The starting design is a nanobody (VHH) modelled against a proline-rich surface of a bacterial YjzC family protein.

Target sequence: MPVFQKEKTMASKPVFRPGQEAPRSGQWEQIGPRGGRTGNERTVTRGEPLPPTPRPGMGYILVDPTKHGGRSK

Starting nanobody: QVQLVESGGGLVQPGGRLRLSCAASGFSDGYIFFQWYRQSPGTERELVAAIDSYGRVIDYGDSVKGRFTISRDNAKTTVYLEMNSLKPEDTATYYCSAVDSKRQYWGRGTQVTVSS

The two are predicted to dock like this:
């Protein structure tokens, strides 16, 4: 059982770590070490590493991609 | 084997300055950025500053902006944190951290105490 799949309706969104290259440009939300949404967003360009986080163990999810030729959602 | 060794911590009066160093070795694929974090007893570890592998500053924590400066030497094996206008609230263990393509690495930390 994926024990931390609780109330998150976005369970299929991949979580990225600081230092991983962003696969898409857009708004990336910092999420807590336990998967909690923070609402804090950083603009990151495709190919650039996701930036450091305020606390250890935080990650990023893509919440608002910059559209480029037909990719959505 | 990745190793991060901090030095330069100590006791300093309010308004004083310190320079922390972090010696890094063992990165076979290189690092993407270095960071300083700090932690006081009873608090969460928080980001202080970060610098990328090209020497560009990525970020400063809000509470240290304008007072602390992260830098690195041209040999790219040592990262520094210049700490000016120190306050009692800056008292903490300061940790060097590095990020490569796979994970985040941590040093053991160096203590900074700001007290009269």
């Amino acid at each position: 059982m994926p024990v931390f799949q609780k109330e998150k309706t976005m369970a299929s969104k991949p979580v990225f770590r600081p230092g991983q290259e962003a696969p898409r440009s857009g708004q990336w939300e910092q999420i807590g070490p336990r998967g909690g949404r923070t609402g804090n967003e950083r603009t990151v360009t495709r190919g650039e590493p996701l930036p450091p986080t305020p606390r250890p163990g935080m990650g990023y999810i893509l919440v608002d991609p910059t559209k480029h030729g037909g990719r959505s959602k | 084997q990745v190793q991060l060794v901090e030095s330069g911590g100590g006791l300093v009066q309010p308004g004083g300055r310190l320079r922390l160093s972090c010696a890094a070795s063992g990165f076979s694929d290189g690092y993407i950025f270095f960071q300083w974090y700090r932690q006081s007893p009873g608090t969460e570890r928080e980001l202080v500053a970060a610098i990328d592998s090209y020497g560009r500053v990525i970020d400063y924590g809000d509470s240290v902006k304008g007072r602390f400066t992260i830098s690195r030497d041209n040999a790219k094996t040592t990262v520094y944190l210049e700490m000016n206008s120190l306050k009692p609230e800056d008292t903490a263990t300061y940790y060097c951290s590095a990020v490569d393509s796979k994970r985040q690495y941590w040093g053991r930390g160096t203590q900074v105490t700001v007290s009269s």

All structures and effects on binding described here are computed predictions, not measurements. Residues are numbered sequentially along each chain, without an antibody numbering scheme.

In the binder's CDR1 loop, I32 lies against target G19 and P49, while F33 joins A50 and I58 of CDR2 around target P52. Binder D59 forms a salt bridge with target R42, and K102 of CDR3 reaches target R17. The framework also takes part: Y37 and L47 hydrogen-bond to the target backbone at T53 and P54, E44 pairs with target R55, and R45 and W106 rest on target P56. Each mutant is made from the best design so far, called the reference, and compared with it.

## Mutant 1: F33D and K102L

Binder F33 covers target P18, G19 and P52, and K102 makes a backbone hydrogen bond to target R17. Together, F33D and K102L are predicted to strongly disfavor binding. No reliable pose emerges, and the reference stands. Aspartate probably suits the nonpolar proline rings poorly, although either replacement could be responsible.

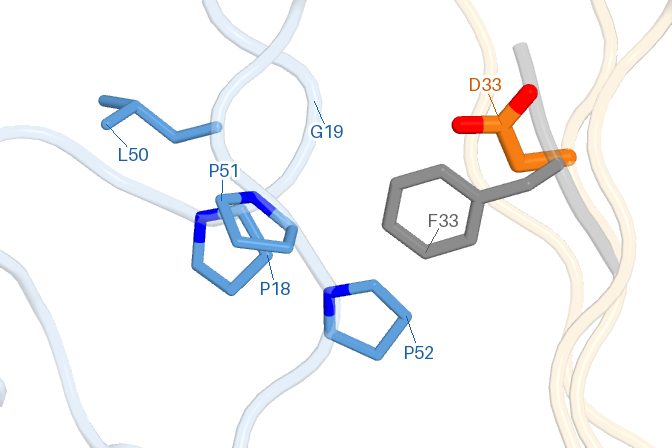
F33D overlaid on the reference pose, with the old side chain gray, the new one orange, and target P18, G19 and L50 to P52 blue. In every panel, a dashed line is a polar contact in that particular model; the text follows the consensus of the predictions, so the two can differ.

## Mutant 2: Y31R and D100T

Neither Y31 nor D100 of the binder keeps steady contact with the target. With Y31R and D100T, the binder is expected to hold the target far less firmly. Its placement becomes uncertain, and the pair is dropped. The contacts do not explain the loss.

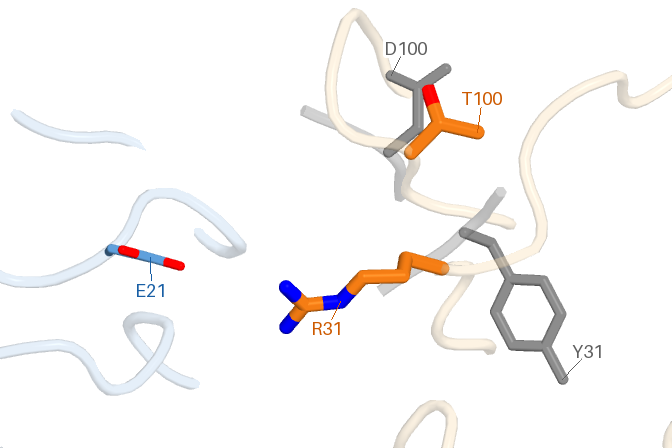
Y31R and D100T on the reference pose, with target E21.

## Mutant 3: I58F and S101W

Binder I58 rests on target P52, while S101 grazes target R17. What I58F and S101W produce is much weaker predicted binding. The mutant has no dependable pose and is set aside. One or both aromatic rings may be too bulky for the available space.

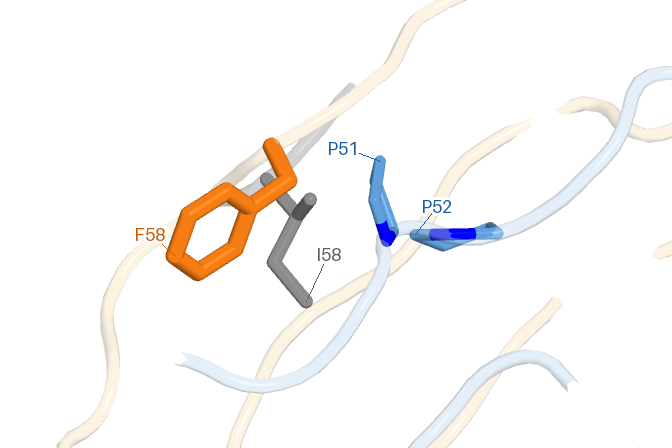
I58F on the reference pose, beside target P51 and P52.

## Mutant 4: F33W and I58N

Binder F33 and I58 share target P52, and F33 also meets target P18 and G19. F33W with I58N heavily disfavors computed binding. No clear arrangement results, and neither is kept. Tryptophan may crowd the prolines, or polar asparagine may make a poor neighbor for them.

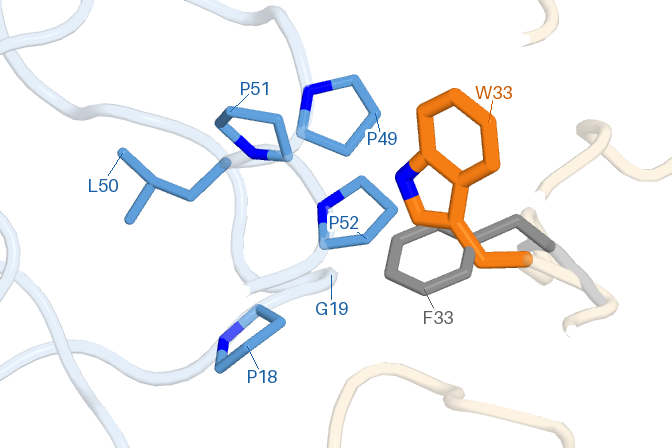
F33W on the reference pose, with target P18, G19 and P49 to P52.

## Mutant 5: Y31R and V99L

Binder Y31 has no steady partner, and V99 only brushes target P18 and G19. With Y31R and V99L, the binder is predicted to hold the target more firmly, and this mutant becomes the reference.

R31 forms salt bridges with target E21 and E48, hydrogen-bonds to the backbone of target G47 and lies against target P49. L99 settles onto target P18, G19 and P52. Nearby, binder F33 trades target P18 for P49 and P51, binder Q35 gains target P52, and binder I32 loses its contacts. A positive charge beside acidic residues and a longer nonpolar side chain plausibly both help. Since mutant 2 also carries Y31R, its loss may stem from D100T, or the arginine may need L99.

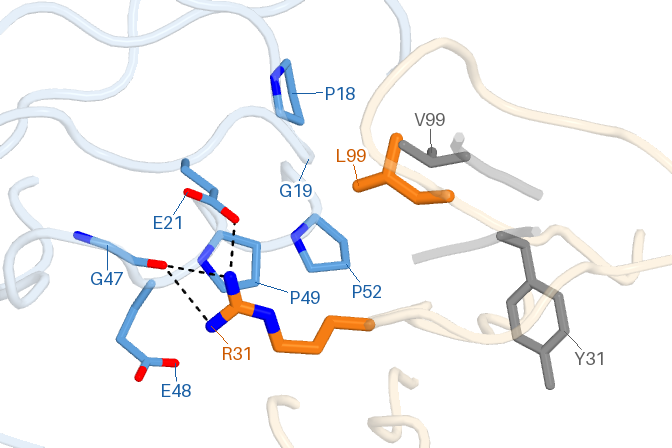
V99L and Y31R with target P18, G19, E21, G47, E48, P49 and P52.

## Mutant 6: A50E and I58L

Binder A50 sits against target P52, and I58 now just skims target P51 and P52. A50E and I58L produce far weaker modelled binding. The mutant cannot be placed reliably and is discarded. Glutamate may force bulk and charge into a snug nonpolar site, though the altered branching at 58 could also matter.

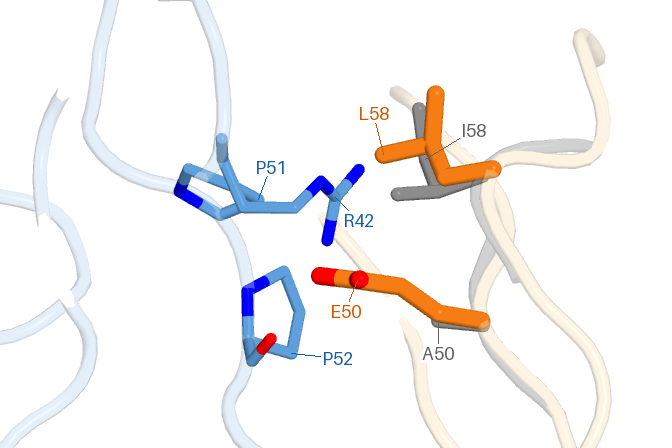
A50E and I58L on the reference pose, near target R42, P51 and P52.

## Mutant 7: S28T and I32T

Binder S28 and I32, both in CDR1, have no lasting target contact in the reference. S28T with I32T favors predicted binding, and both are carried into a new reference. Neither threonine engages the target, and binder R31 loses its salt bridge to target E48, so the contacts do not account for the gain. An indirect effect on loop shape is possible.

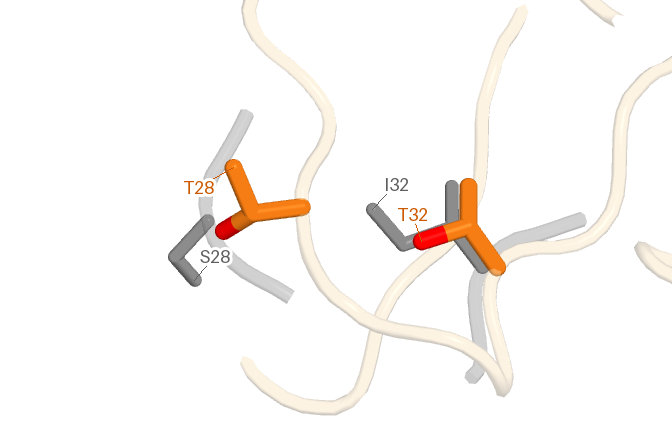
S28T and I32T, with no target residue close enough to be drawn.

## Mutant 8: R31Y and L99V

Binder R31 engages target E21, G47 and P49, while L99 covers target P18, G19 and P52. With R31Y and L99V, which restore the starting residues, the binder is expected to grip much less firmly. Y31 finds no steady partner, V99 scarcely reaches target P18 and G19, and binder Q35 leaves target P52. Binder T32 moves onto target G19 and P49, apparently without compensating. The reference keeps R31 and L99, whose value as a pair this reversal supports.

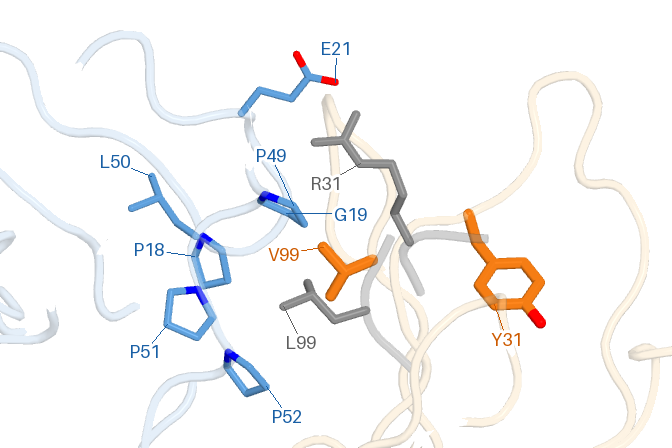
L99V and R31Y with target P18, G19, E21 and P49 to P52.

## Mutant 9: Q35W and L99Y

Binder Q35 and L99 both touch target P52, with L99 extending to target P18 and G19. The predicted result of Q35W and L99Y is much weaker binding. No trustworthy pose remains, and the reference is unchanged. Large rings converging on the same proline probably overfill the site.

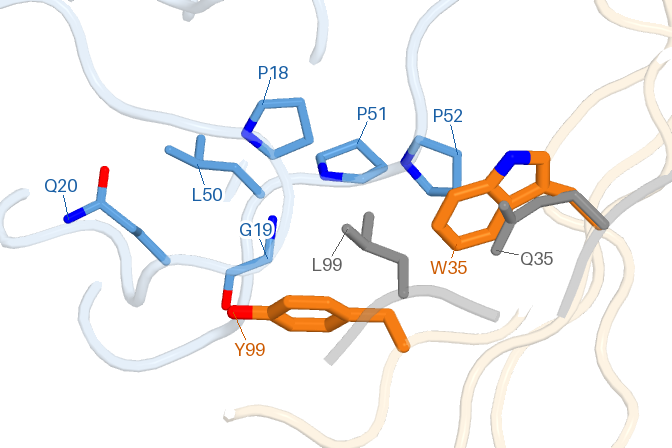
L99Y and Q35W on the reference pose, with target P18 to Q20 and L50 to P52.

## Mutant 10: R31Y and F33G

Binder R31 pairs with target E21, and F33 lies along target P49, L50, P51 and P52. R31Y with F33G sharply disfavors modelled binding. The pose is uncertain, and both are rejected. Removing the charge and the phenyl ring together likely strips CDR1 of its main hold.

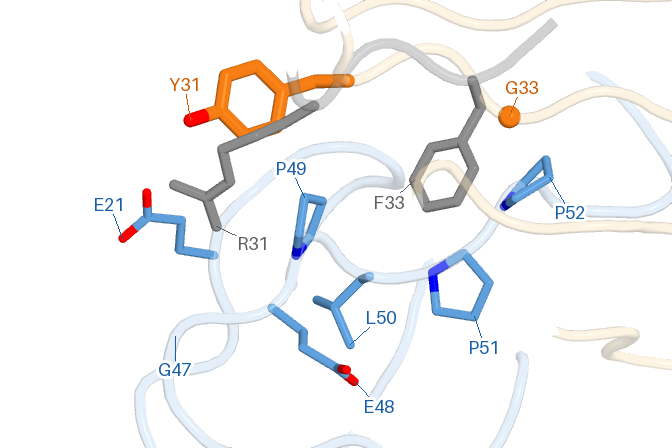
F33G and R31Y with target E21 and G47 to P52.

## Mutant 11: S101E and K102L

Binder S101 lightly touches target R17 and G19, and K102 now only grazes that arginine. With S101E and K102L, the binder is computed to hold less firmly, so the reference stays. E101 makes no steady contact, while L102 leans on target G19 and Q20. An acid near target R17 evidently does not guarantee a salt bridge, but the cause of the decline is unclear.

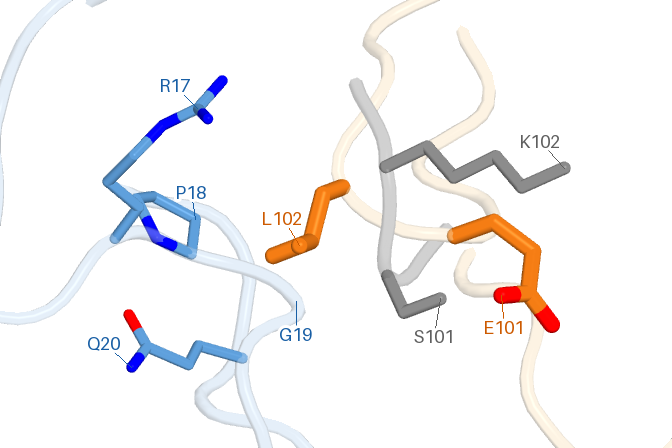
K102L and S101E with target R17, P18, G19 and Q20.

## Mutant 12: I58V and L99P

Binder I58 skims target P51 and P52, and L99 spans target P18, G19 and P52. I58V and L99P yield far weaker predicted binding and are not retained. V58 rests on target P52, whereas P99 loses it and keeps P18 and G19, which binder F33 now also touches. Proline's short reach or constrained backbone may be the cause, though I58V is not cleared.

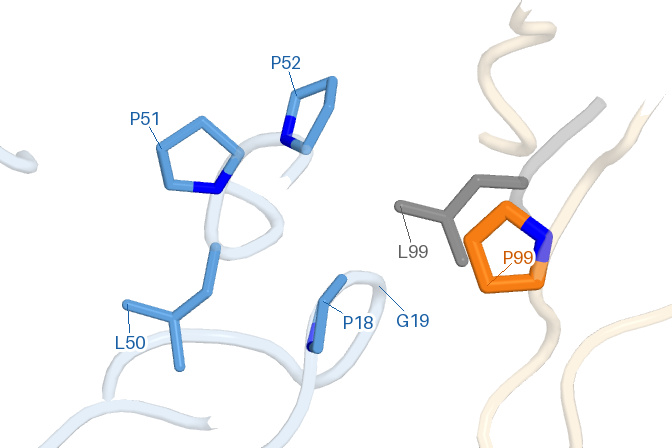
L99P with target P18, G19 and L50 to P52.

## Mutant 13: F33Y and S101V

Binder F33 lines target P49 to P52, and S101 brushes target R17 and G19. F33Y with S101V is predicted to disfavor binding, leaving the reference in place. Y33 hydrogen-bonds to the backbone of target P49 but loses target L50, and V101 meets target E21 and P49. The new contacts may not repay the cost of removing water from a hydroxyl or a carboxylate.

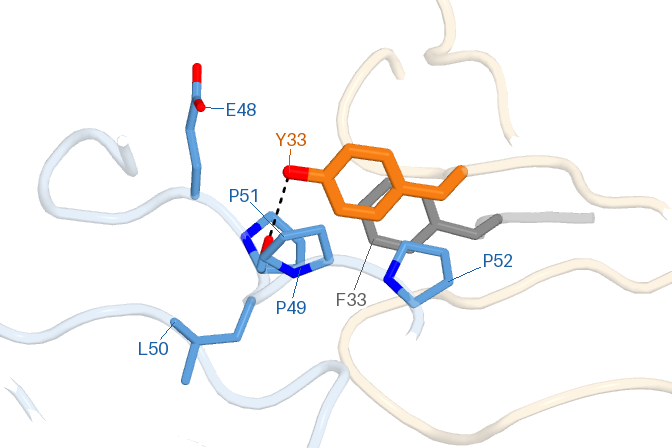
F33Y beside target E48 to P52.

## Mutant 14: R31G and F33L

Binder R31 reaches target E21, G47 and P49, next to F33 on target P49 to P52. With R31G and F33L, the binder's expected hold is far looser. It has no well-defined pose, and the pair is dropped. Glycine cannot supply the salt bridge, and leucine probably matches proline rings less well than a flat aromatic face does.

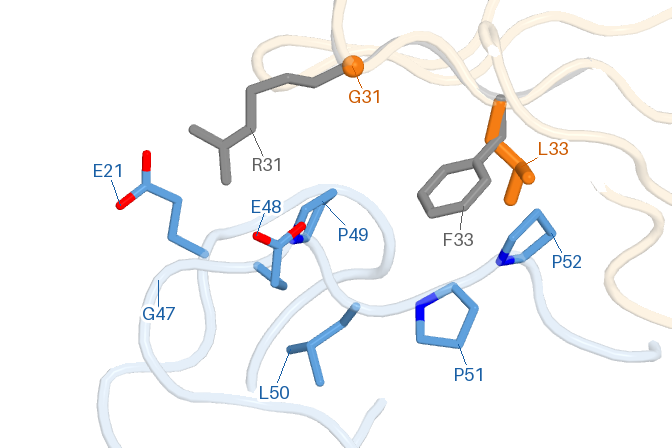
F33L and R31G on the reference pose, with target E21 and G47 to P52.

## Mutant 15: F33L and D59W

Binder F33 covers target P49 to P52, and D59 pairs with target R42. What F33L and D59W produce is much weaker computed binding. The mutant lacks a reliable placement and is set aside. Loss of the ring at 33, loss of the salt bridge and added bulk at 59 are all plausible causes.

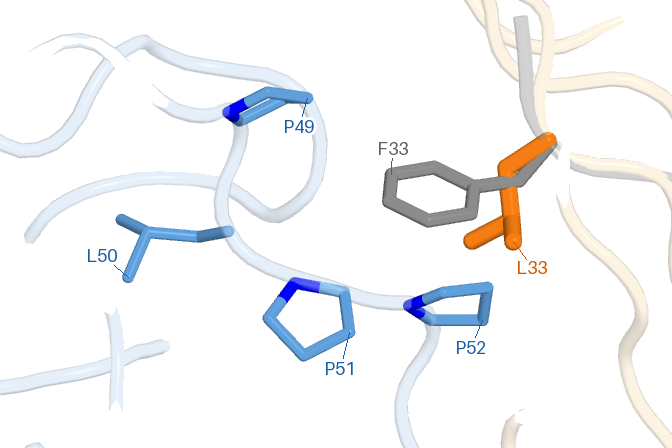
F33L on the reference pose, along target P49 to P52.

## Mutant 16: I58T and L99I

Binder I58 sits at the edge of target P51 and P52, while L99 contacts target P18, G19 and P52. I58T with L99I strongly disfavors predicted binding, and neither is kept. T58 only grazes target R42 and P52, and I99 retains target P18 and P52 but misses G19. Side-chain shape may matter at 99, or position 58 may need to stay nonpolar.

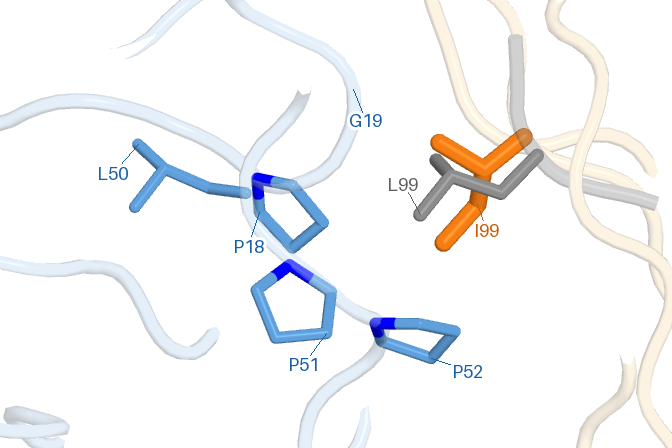
L99I with target P18, G19 and L50 to P52.

## Mutant 17: R31K and K102R

Binder R31 engages target E21, G47 and P49, and K102 has marginal contact with target R17. With R31K and K102R, the binder is predicted to hold about as firmly, and the reference is retained. K31 reproduces the arginine's salt bridge, hydrogen bond and packing, while R102 has no steady partner. Either long, positive side chain seems to serve at 31.

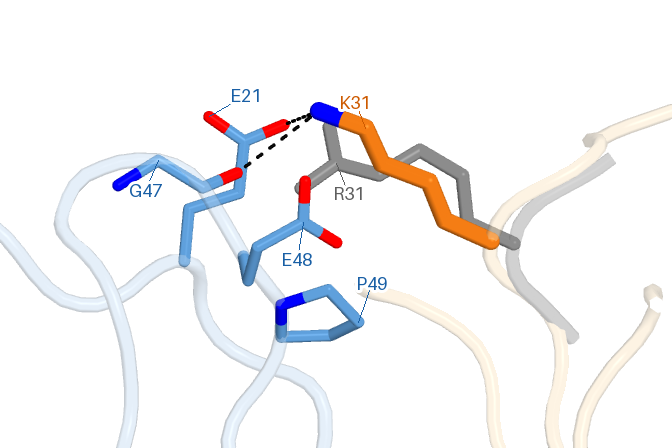
R31K with target E21, G47, E48 and P49.

## Mutant 18: Q35K and D100S

Binder Q35 rests against target P52, and D100 just reaches target P18 and G19. Q35K and D100S give far weaker modelled binding. No dependable pose is found, and the reference stands. Lysine may bury a charge beside the proline. Alternatively, D100 may support the shape of CDR3, which would also fit mutant 2.

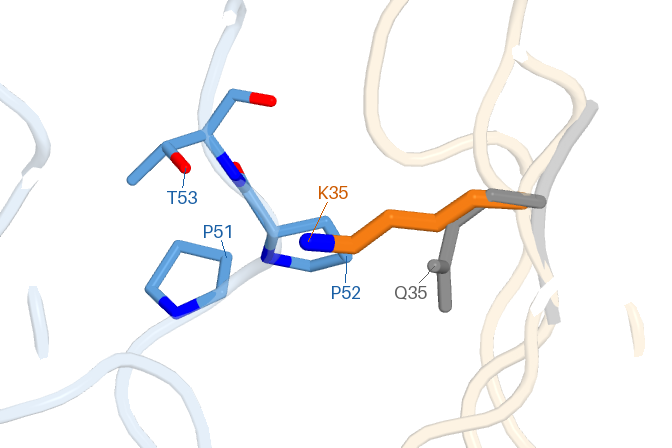
Q35K on the reference pose, near target P51, P52 and T53.

## The resulting design

The best design is mutant 7, which carries S28T, Y31R, I32T and V99L. Its predicted binding is far better than that of the starting design, and its interface is modelled with confidence.

Final nanobody: QVQLVESGGGLVQPGGRLRLSCAASGFTDGRTFFQWYRQSPGTERELVAAIDSYGRVIDYGDSVKGRFTISRDNAKTTVYLEMNSLKPEDTATYYCSALDSKRQYWGRGTQVTVSS

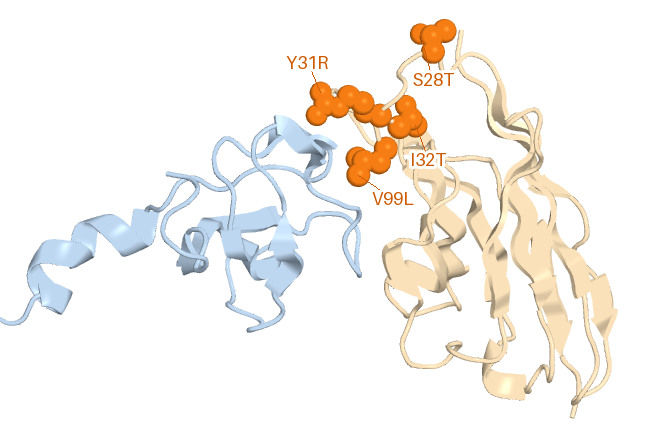
The whole final complex, with the target pale blue, the binder pale orange and side chains that differ from the start as orange spheres.

The predictions favor a close, uncharged fit around the target's prolines. Binder F33 lays an aromatic ring along target P49 to P52, L99 bridges target P18, G19 and P52, and neutral Q35 and small A50 flank that last proline. Complementary charges border this patch: arginine or lysine at binder position 31 faces target E21, and binder D59 faces target R42. Framework Y37, E44, R45, L47 and W106 hold target T53 to P56, although no mutant tests them. Threonines at binder positions 28 and 32 are favored as a pair without direct contact.

The predictions disfavor mutants that add bulk or charge around target P52, remove the binder's positive charge at 31, or replace its F33, I58, D59, L99 or D100, even with similar residues. Because every replacement comes paired with another, these single-position preferences remain inferences.